# Fitting a nanobody to a Chitinolyticbacter BspC domain-containing protein

The surface this nanobody covers on its target, a BspC domain-containing protein from Chitinolyticbacter, is made largely of helices and neighbouring loops, where acidic side chains lie beside hydrophobic ones. All structures and binding effects described here are computed, and none has been measured.

Target sequence: MNRLLLPLLLAAPLLASAAEAPQAVSADVIRCYERLLERVPKRTPYSSILASESQLAAGQVERQRSAFSSRISQPVDARVIIRGTGWRERTEVPLWLKCGLNNGQIVTWEVEKRVSQNPS

Starting nanobody: QVQLVQSGGGLVQAGGSLRLSCAASVRNFILFSMGWYRQAPGKQRELVADIFSSGSANYADSGKGRFTISRDNAKNTVYLQMNRLKPEDTAVYYCHARDIVRPGKEAWGQGTQVTVSS

Predicted complex (target, then binder):
Amino acid sequence: MNRLLLPLLLAAPLLASAAEAPQAVSADVIRCYERLLERVPKRTPYSSILASESQLAAGQVERQRSAFSSRISQPVDARVIIRGTGWRERTEVPLWLKCGLNNGQIVTWEVEKRVSQNPS
Amino acid sequence: QVQLVQSGGGLVQAGGSLRLSCAASVRNFILFSMGWYRQAPGKQRELVADIFSSGSANYADSGKGRFTISRDNAKNTVYLQMNRLKPEDTAVYYCHARDIVRPGKEAWGQGTQVTVSS
């Protein structure tokens, strides 16, 4: 009686790189950016704004009660900060794209030239 | 680059309803503003509704209160629910996508006929 031992197939683990997933972007960051796309050309000297997918993914939501900025004292419970650019007088200008929220609603916004590592 | 595939449409009697669907072939759907346009014979293509990834929607006056735009970001799909249809709603309906991070980048679906008989 021949007992056939099944050969153990040594399957080397194939480490496949995970497919590049879409970058996660905060809902509040998207809401802010969409508002500013609409408002900035109508209310400021910038004819347009732009933020890349990576800049939107790096957008920050600061959940802290404070005054919105050094120039706008509106109290807010969250602040959205996005690195982007604006177009003004045929020149691309680095901007802070900013929104202030209360209870999930945008109550104020500002675009500010990026002259430091942090917005005012 | 962006491909939009529409479904739905057809013939319906006045007062009826239809739901249009549009599936987008994109890597990051939340970076697209989606919309529906329509074009009746001999007329300019006109906006019906659009919707941001945030869920904020805008409606043309002609369909306000009767039409509802929605999106399912998990399925890369936008919908138009059309209720209380009128013969004046007869047109070819087009899905539209606009890239919010690449100005001027947009795409159109193939179009679907909606016909409302009296």

Numbering runs sequentially along each chain, without an antibody scheme, and residues belong to the binder unless marked as the target's.

At the start, CDR1 gathers around target E53: R27 forms a salt bridge with it, N28 hydrogen-bonds to it and L31 rests against it. In CDR2, F52, S53 and S54 meet target E34, while I100 in CDR3 lies against target Y33.

## Candidate 1

Problem: What is the net effect on binding of adding I30G, S54A and S56H to the starting design?

Solution: A predicted net loss, so the starting design remains the current lead. S54 hydrogen-bonds to target E34 and rests on target R31, whereas I30 and S56 contribute little contact. Losing the S54 hydroxyl may matter, but the candidate cannot be placed reliably on the target.

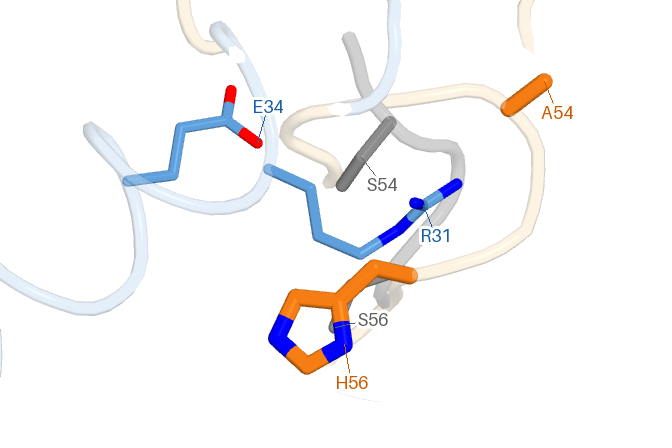
S54A and S56H laid onto the earlier design's pose, with old side chains gray, new ones orange and target R31 and E34 blue. The close-ups each come from a single predicted structure, whose polar contacts are dashed; the discussion ignores those that don't recur across predictions.

## Candidate 2

Problem: Does the I30Y, F52Y, S53F variant bind more tightly than the current lead?

Solution: No, predicted binding is weaker, and the lead stays. F52 and S53 both contact target E34, and phenylalanine at 53 has no hydroxyl to offer it. With no dependable model of the new complex, the three substitutions cannot be judged separately.

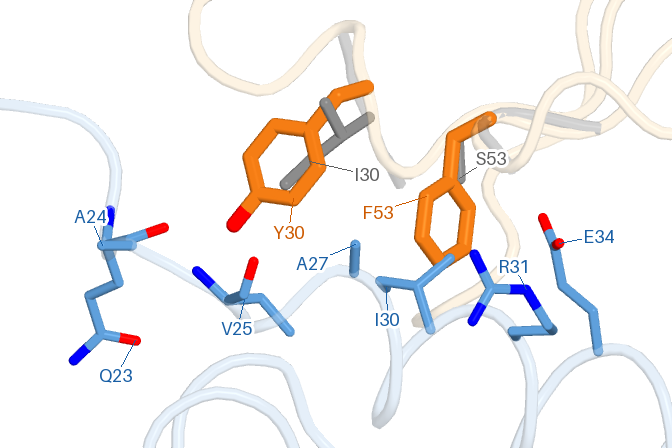
S53F and I30Y laid onto the earlier design's pose, near target V25, A27, I30 and E34.

## Candidate 3

Problem: Can I order R27Q, S53Y and V101M without worrying about losing binding?

Solution: No, binding is expected to drop, and none is kept. Glutamine lacks the charge behind the R27 salt bridge to target E53. S53Y alters a partner of target E34, and V101M lengthens a side chain that only grazes the target. The binding geometry is uncertain, so lost charge is just one possible cause.

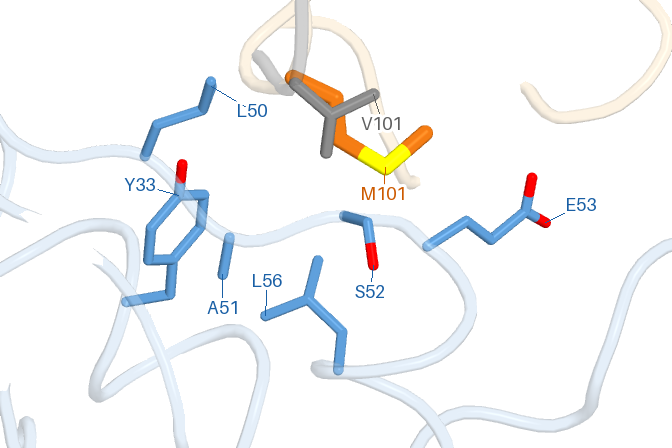
V101M beside target Y33, L50, A51 and L56.

## Candidate 4

Problem: The L31Y, F52R, I100M variant and the current lead bind about equally. True or false?

Solution: False; the variant is predicted to bind worse and is set aside. It changes a hydrophobic residue in every CDR: L31 against target E53, F52 against target E34 and I100 against target Y33. Disturbed packing is plausible, although no convincing bound arrangement emerges.

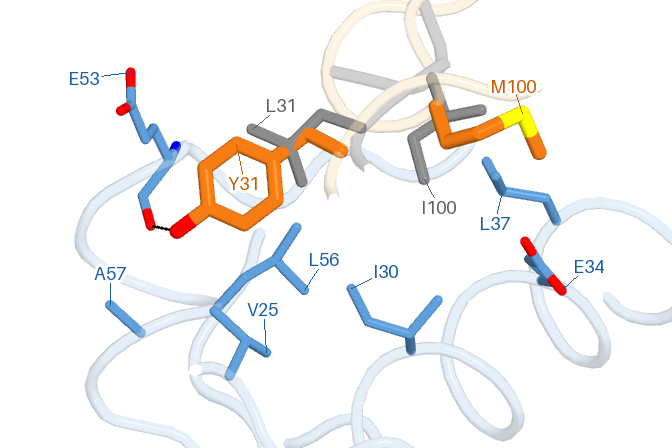
L31Y and I100M with target I30, E34, L37 and E53.

## Candidate 5

Problem: What is the net effect of M34L, F52Y and V101T?

Solution: A large predicted gain, making this the current lead. In CDR3, V101 only brushes target Y33, L50, A51 and L56, while T101 settles against target S52. Threonine is about valine's size but carries a hydroxyl, which may suit that polar neighbour.

Y52 keeps the ring contact with target E34, and position 34 makes no stable contact before or after. Elsewhere, R27 gains a hydrogen bond to the backbone of target A21, and I100 reaches target L37. This candidate alone cannot apportion the credit.

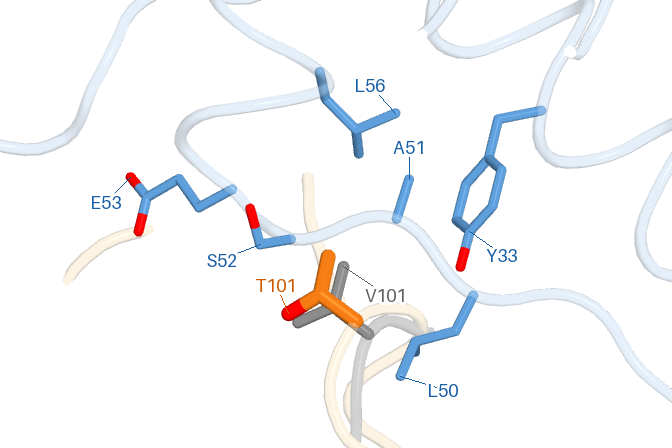
V101T among target Y33, L50, S52 and E53.

## Candidate 6

Problem: Do R27H, I30M and T101K give tighter binding than the current lead?

Solution: No, modelled binding is far weaker, and the lead stands. Histidine is shorter than arginine and mostly neutral, a poor stand-in for the bridge to target E53. Lysine puts a long, charged chain where threonine meets target S52, while methionine replaces a marginal contact. Without a reliable pose, these remain possible explanations.

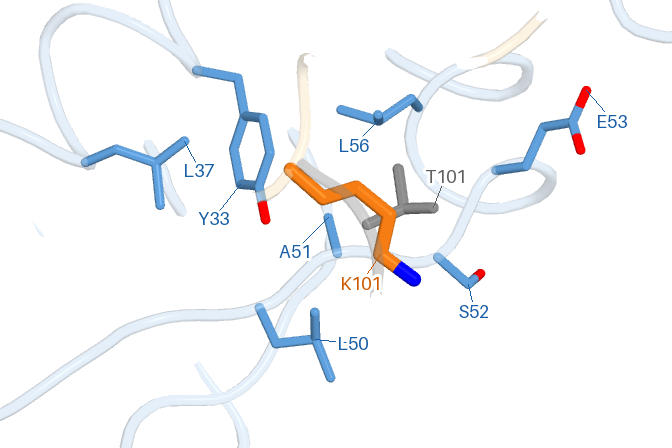
T101K near target Y33, L50, S52 and E53.

## Candidate 7

Problem: Can I introduce R27Y, I30L and I100K without sacrificing binding?

Solution: No, predicted binding falls sharply, so the lead is unchanged. K100 forms a salt bridge with target E34, and L30 packs against target I30. However, Y27 keeps only the contact with target P22, losing the bridge to target E53, and S54 loses its hydrogen bonds to target E34. The new contacts apparently cannot repay those losses.

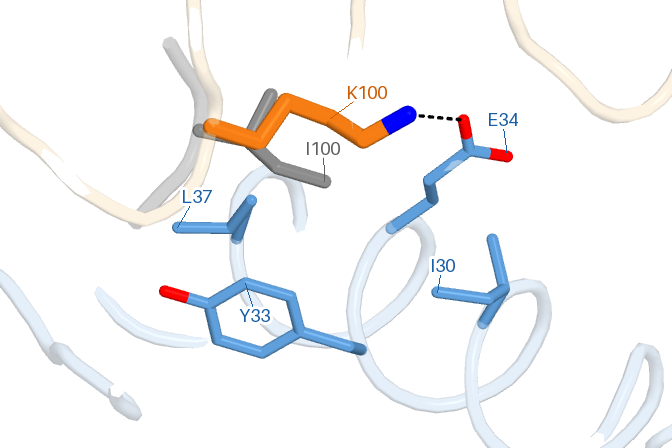
I100K with target I30, Y33, E34 and L37.

## Candidate 8

Problem: The I100L variant and the current lead bind about equally. True or false?

Solution: False; the variant is predicted to bind better and becomes the current lead. Leucine keeps the backbone hydrogen bond to target Y33 and the contact with target L37, but no longer packs against target Y33. S53 also gains a hydrogen bond to target E34. Leucine branches farther from the backbone than isoleucine, which may let CDR3 sit more comfortably against this helix.

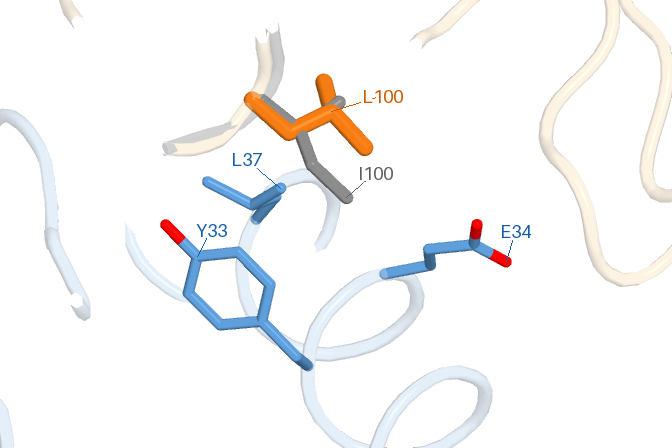
I100L beside target Y33, E34 and L37.

## Candidate 9

Problem: What happens to binding overall with R27K, L31I and P103D?

Solution: A computed net loss, and the candidate is dropped. Lysine retains the positive charge yet loses arginine's bridge to target E53 and its hydrogen bond to target A21, suggesting that reach and shape matter too. I31 still meets target E53, but D103 hardly reaches target L50, the hydrophobic side chain on which proline rests.

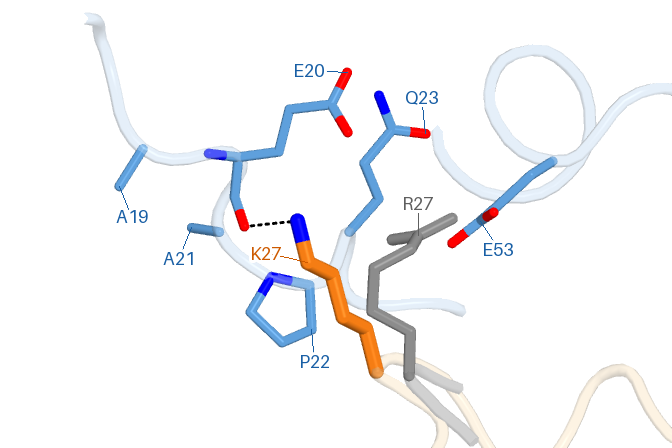
R27K near target A21, P22 and E53.

## Candidate 10

Problem: Does the N28R, Y52F, S53T variant hold the target more tightly than the current lead?

Solution: No, predicted binding is much weaker, and the lead remains. R28 makes a salt bridge with target E53 and bonds to the target backbone at P22 instead of Q23, while R27 loses its bond to target A21. F52 and T53 preserve their contacts with target E34, and T53 adds one with target I30. These contacts do not explain so large a loss.

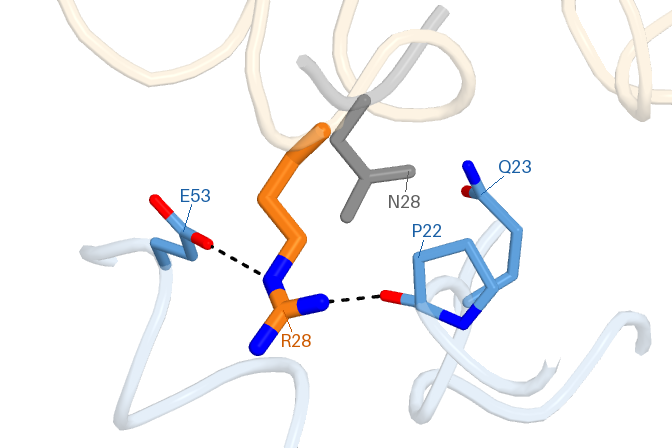
N28R with target P22, Q23 and E53.

## Candidate 11

Problem: Can I order L31R without worrying about losing binding?

Solution: No, binding is expected to drop steeply, so L31 stays. Leucine lies against target E53, and although arginine could in principle pair with that acid, the variant finds no trustworthy pose. The position probably needs compact hydrophobic packing more than an opposite charge.

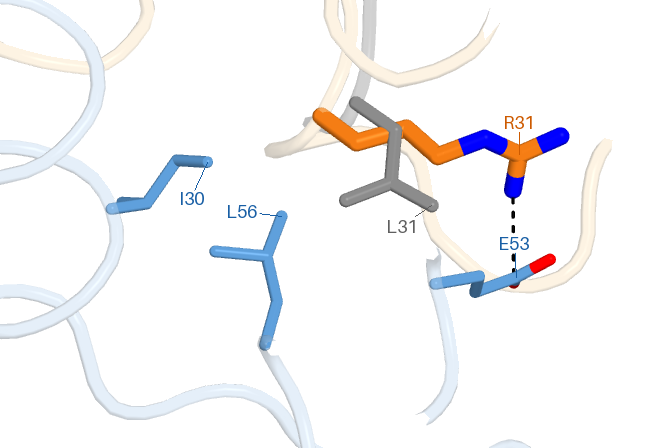
L31R near target I30, E53 and L56.

## Candidate 12

Problem: T101V leaves binding about equal to the current lead's. True or false?

Solution: False; predicted binding is far worse, and T101 is retained. Replacing the hydroxyl with a methyl group turns steady packing against target S52 into glancing contacts. L100 gains contact with target E34, but S53 loses a hydrogen bond to it. This lone reversal shows that threonine matters in the model and suggests that it contributes to the gain in candidate 5.

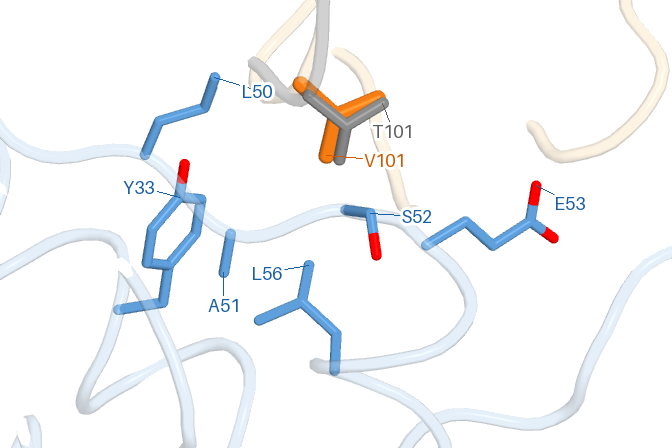
T101V among target Y33, L50, S52 and E53.

## Candidate 13

Problem: What is the net effect of adding I30R, S33L and S53Y to the current lead?

Solution: A predicted net gain, and all three are carried forward. Where isoleucine only skims the surface, R30 hydrogen-bonds to the backbone of target V25 and lies along target I30. Y53 trades serine's side-chain bond to target E34 for packing against target A27 and I30, keeping the backbone bond. Position 33 still makes no lasting contact.

L31 also reaches target I30 and Y52 hydrogen-bonds to target E38, while R27 and N28 lose contacts with target residues 21 to 23. Better coverage of the helix may outweigh those losses, though no substitution is isolated.

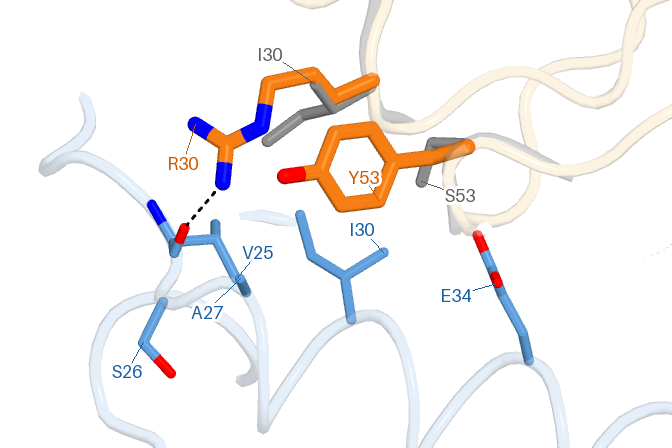
S53Y and I30R with target V25, A27, I30 and E34.

## Candidate 14

Problem: Does the L100I variant bind more tightly than the current lead?

Solution: No, computed binding is weaker, so L100 stays. Isoleucine restores packing against target Y33, but Y53 loses contact with target A27. Leucine is thus preferred in two backgrounds, perhaps because branching here affects how CDR2 sits.

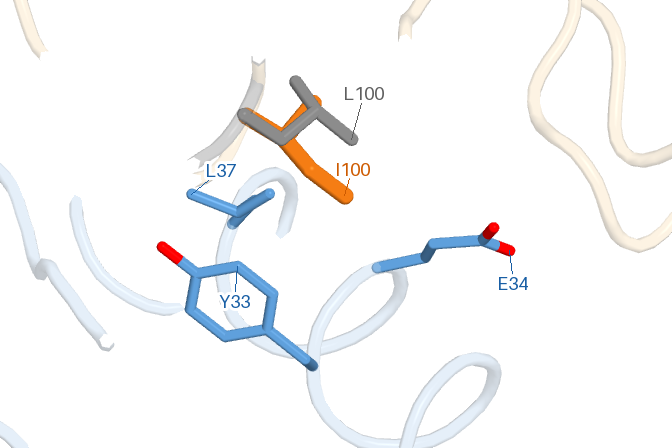
L100I beside target Y33, E34 and L37.

## Candidate 15

Problem: Can I make Y52T, S54I and R102D and expect binding to hold?

Solution: No, a large drop is predicted, and the lead is kept. Threonine lacks the ring that spans target E34 and E38, and isoleucine lacks the hydroxyl that bonds to target E34. R102D reverses a charge at the fringe, near target L50. The CDR2 changes are plausible causes, but the complex is too uncertain to confirm this.

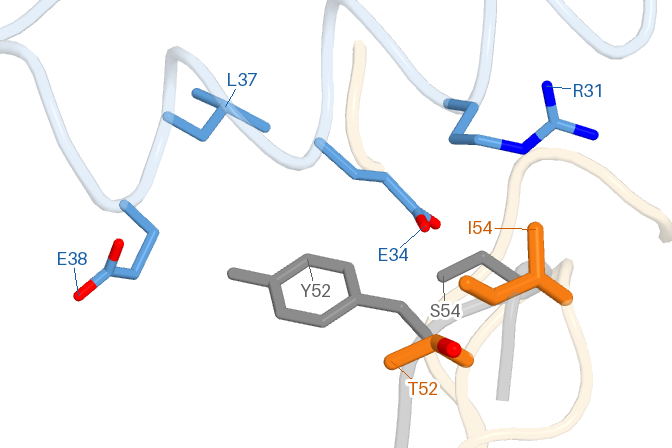
S54I and Y52T with target R31, E34, L37 and E38.

## Candidate 16

Problem: The Y53L, S54P, L100F variant binds about as well as the current lead. True or false?

Solution: False; it is predicted to bind far worse and is discarded. Proline removes both the hydroxyl and the backbone NH beside target E34. Leucine replaces the ring over target A27 and I30, and phenylalanine adds bulk near target L37. Any of these could hurt, and no reliable placement is available to distinguish them.

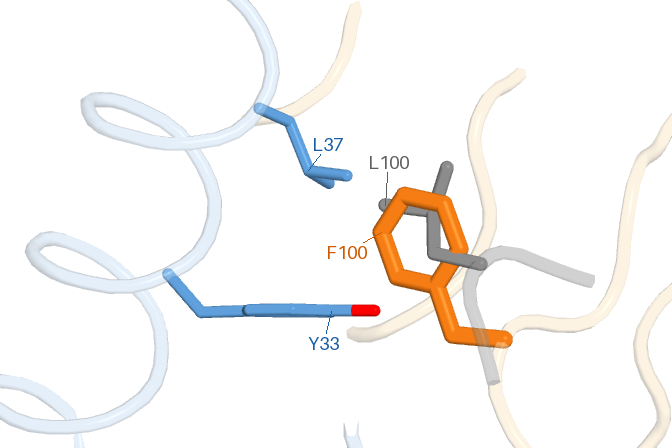
L100F laid onto the earlier design's pose, beside target Y33 and L37.

## Candidate 17

Problem: What is the overall effect of R27W, Y53H and T101N?

Solution: A predicted net loss, leaving the lead in place. W27 loses the bridge to target E53 and makes no stable contact, H53 no longer reaches target A27, and N101 adds a hydrogen bond to the backbone of target A51. R30 and R102 now pair with target E53, but R30 leaves target V25 and I30, and N28 loses its hydrogen bond. The replacement bridges seem to come at the expense of other contacts.

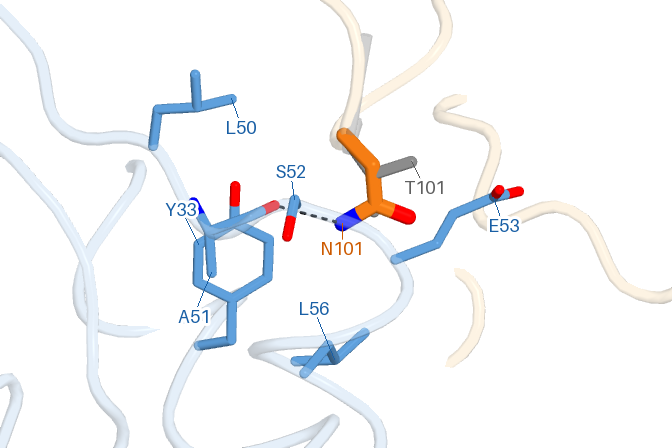
T101N near target A51, S52 and E53.

## Candidate 18

Problem: Do R27F, Y53L and S54E tighten binding relative to the current lead?

Solution: No, modelled binding is far weaker, and none is adopted. F27 touches target P22 but cannot bridge to target E53, and L53 keeps contact with target I30 while losing target A27. E54 brings a negative charge close to target E34, and Y52 loses its hold on target E38. Repulsion and the missing salt bridge probably both contribute.

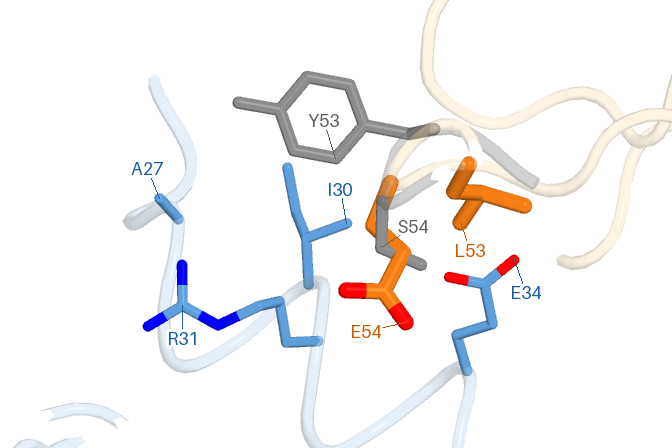
S54E and Y53L with target A27, I30, R31 and E34.

## What this target wants from a binder

The best design overall is candidate 13, which carries I30R, S33L, M34L, F52Y, S53Y, I100L and V101T. It is predicted to bind far better than the start, with a confidently modelled interface.

Final sequence: QVQLVQSGGGLVQAGGSLRLSCAASVRNFRLFLLGWYRQAPGKQRELVADIYYSGSANYADSGKGRFTISRDNAKNTVYLQMNRLKPEDTAVYYCHARDLTRPGKEAWGQGTQVTVSS

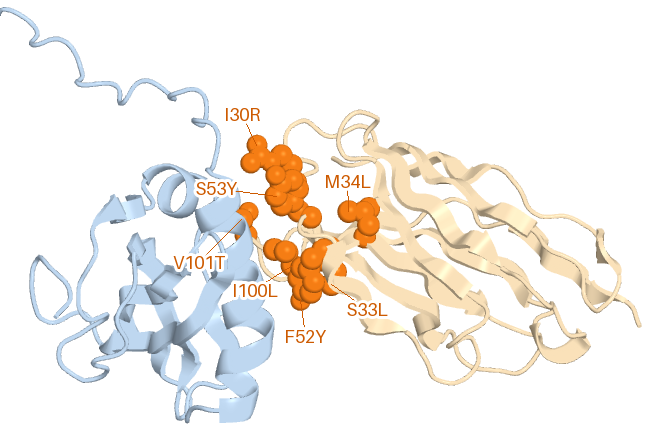
The whole final complex, with the target pale blue, the binder pale orange and side chains that differ from the start as orange spheres.

Single substitutions give the clearest guidance. The predictions favor small, polar threonine over valine at 101, against target S52 and E53. They favor leucine over isoleucine at 100, beside target Y33 and L37, and leucine over arginine at 31, against target I30 and E53.

Evidence from combined substitutions is less certain. It favors keeping R27 and N28 as partners for target E53, Y52 across target E34 and E38, and a small hydrogen-bonding serine at 54. R30 and Y53 together cover the hydrophobic patch around target I30, while L33 and L34 have no demonstrated role of their own.

The predictions argue against replacing R27, even with lysine, against removing the hydroxyl at 54, and against placing an acid beside target E34. They also caution against adding positive charge simply because a glutamate is near, since several candidates gain a salt bridge and still lose predicted binding.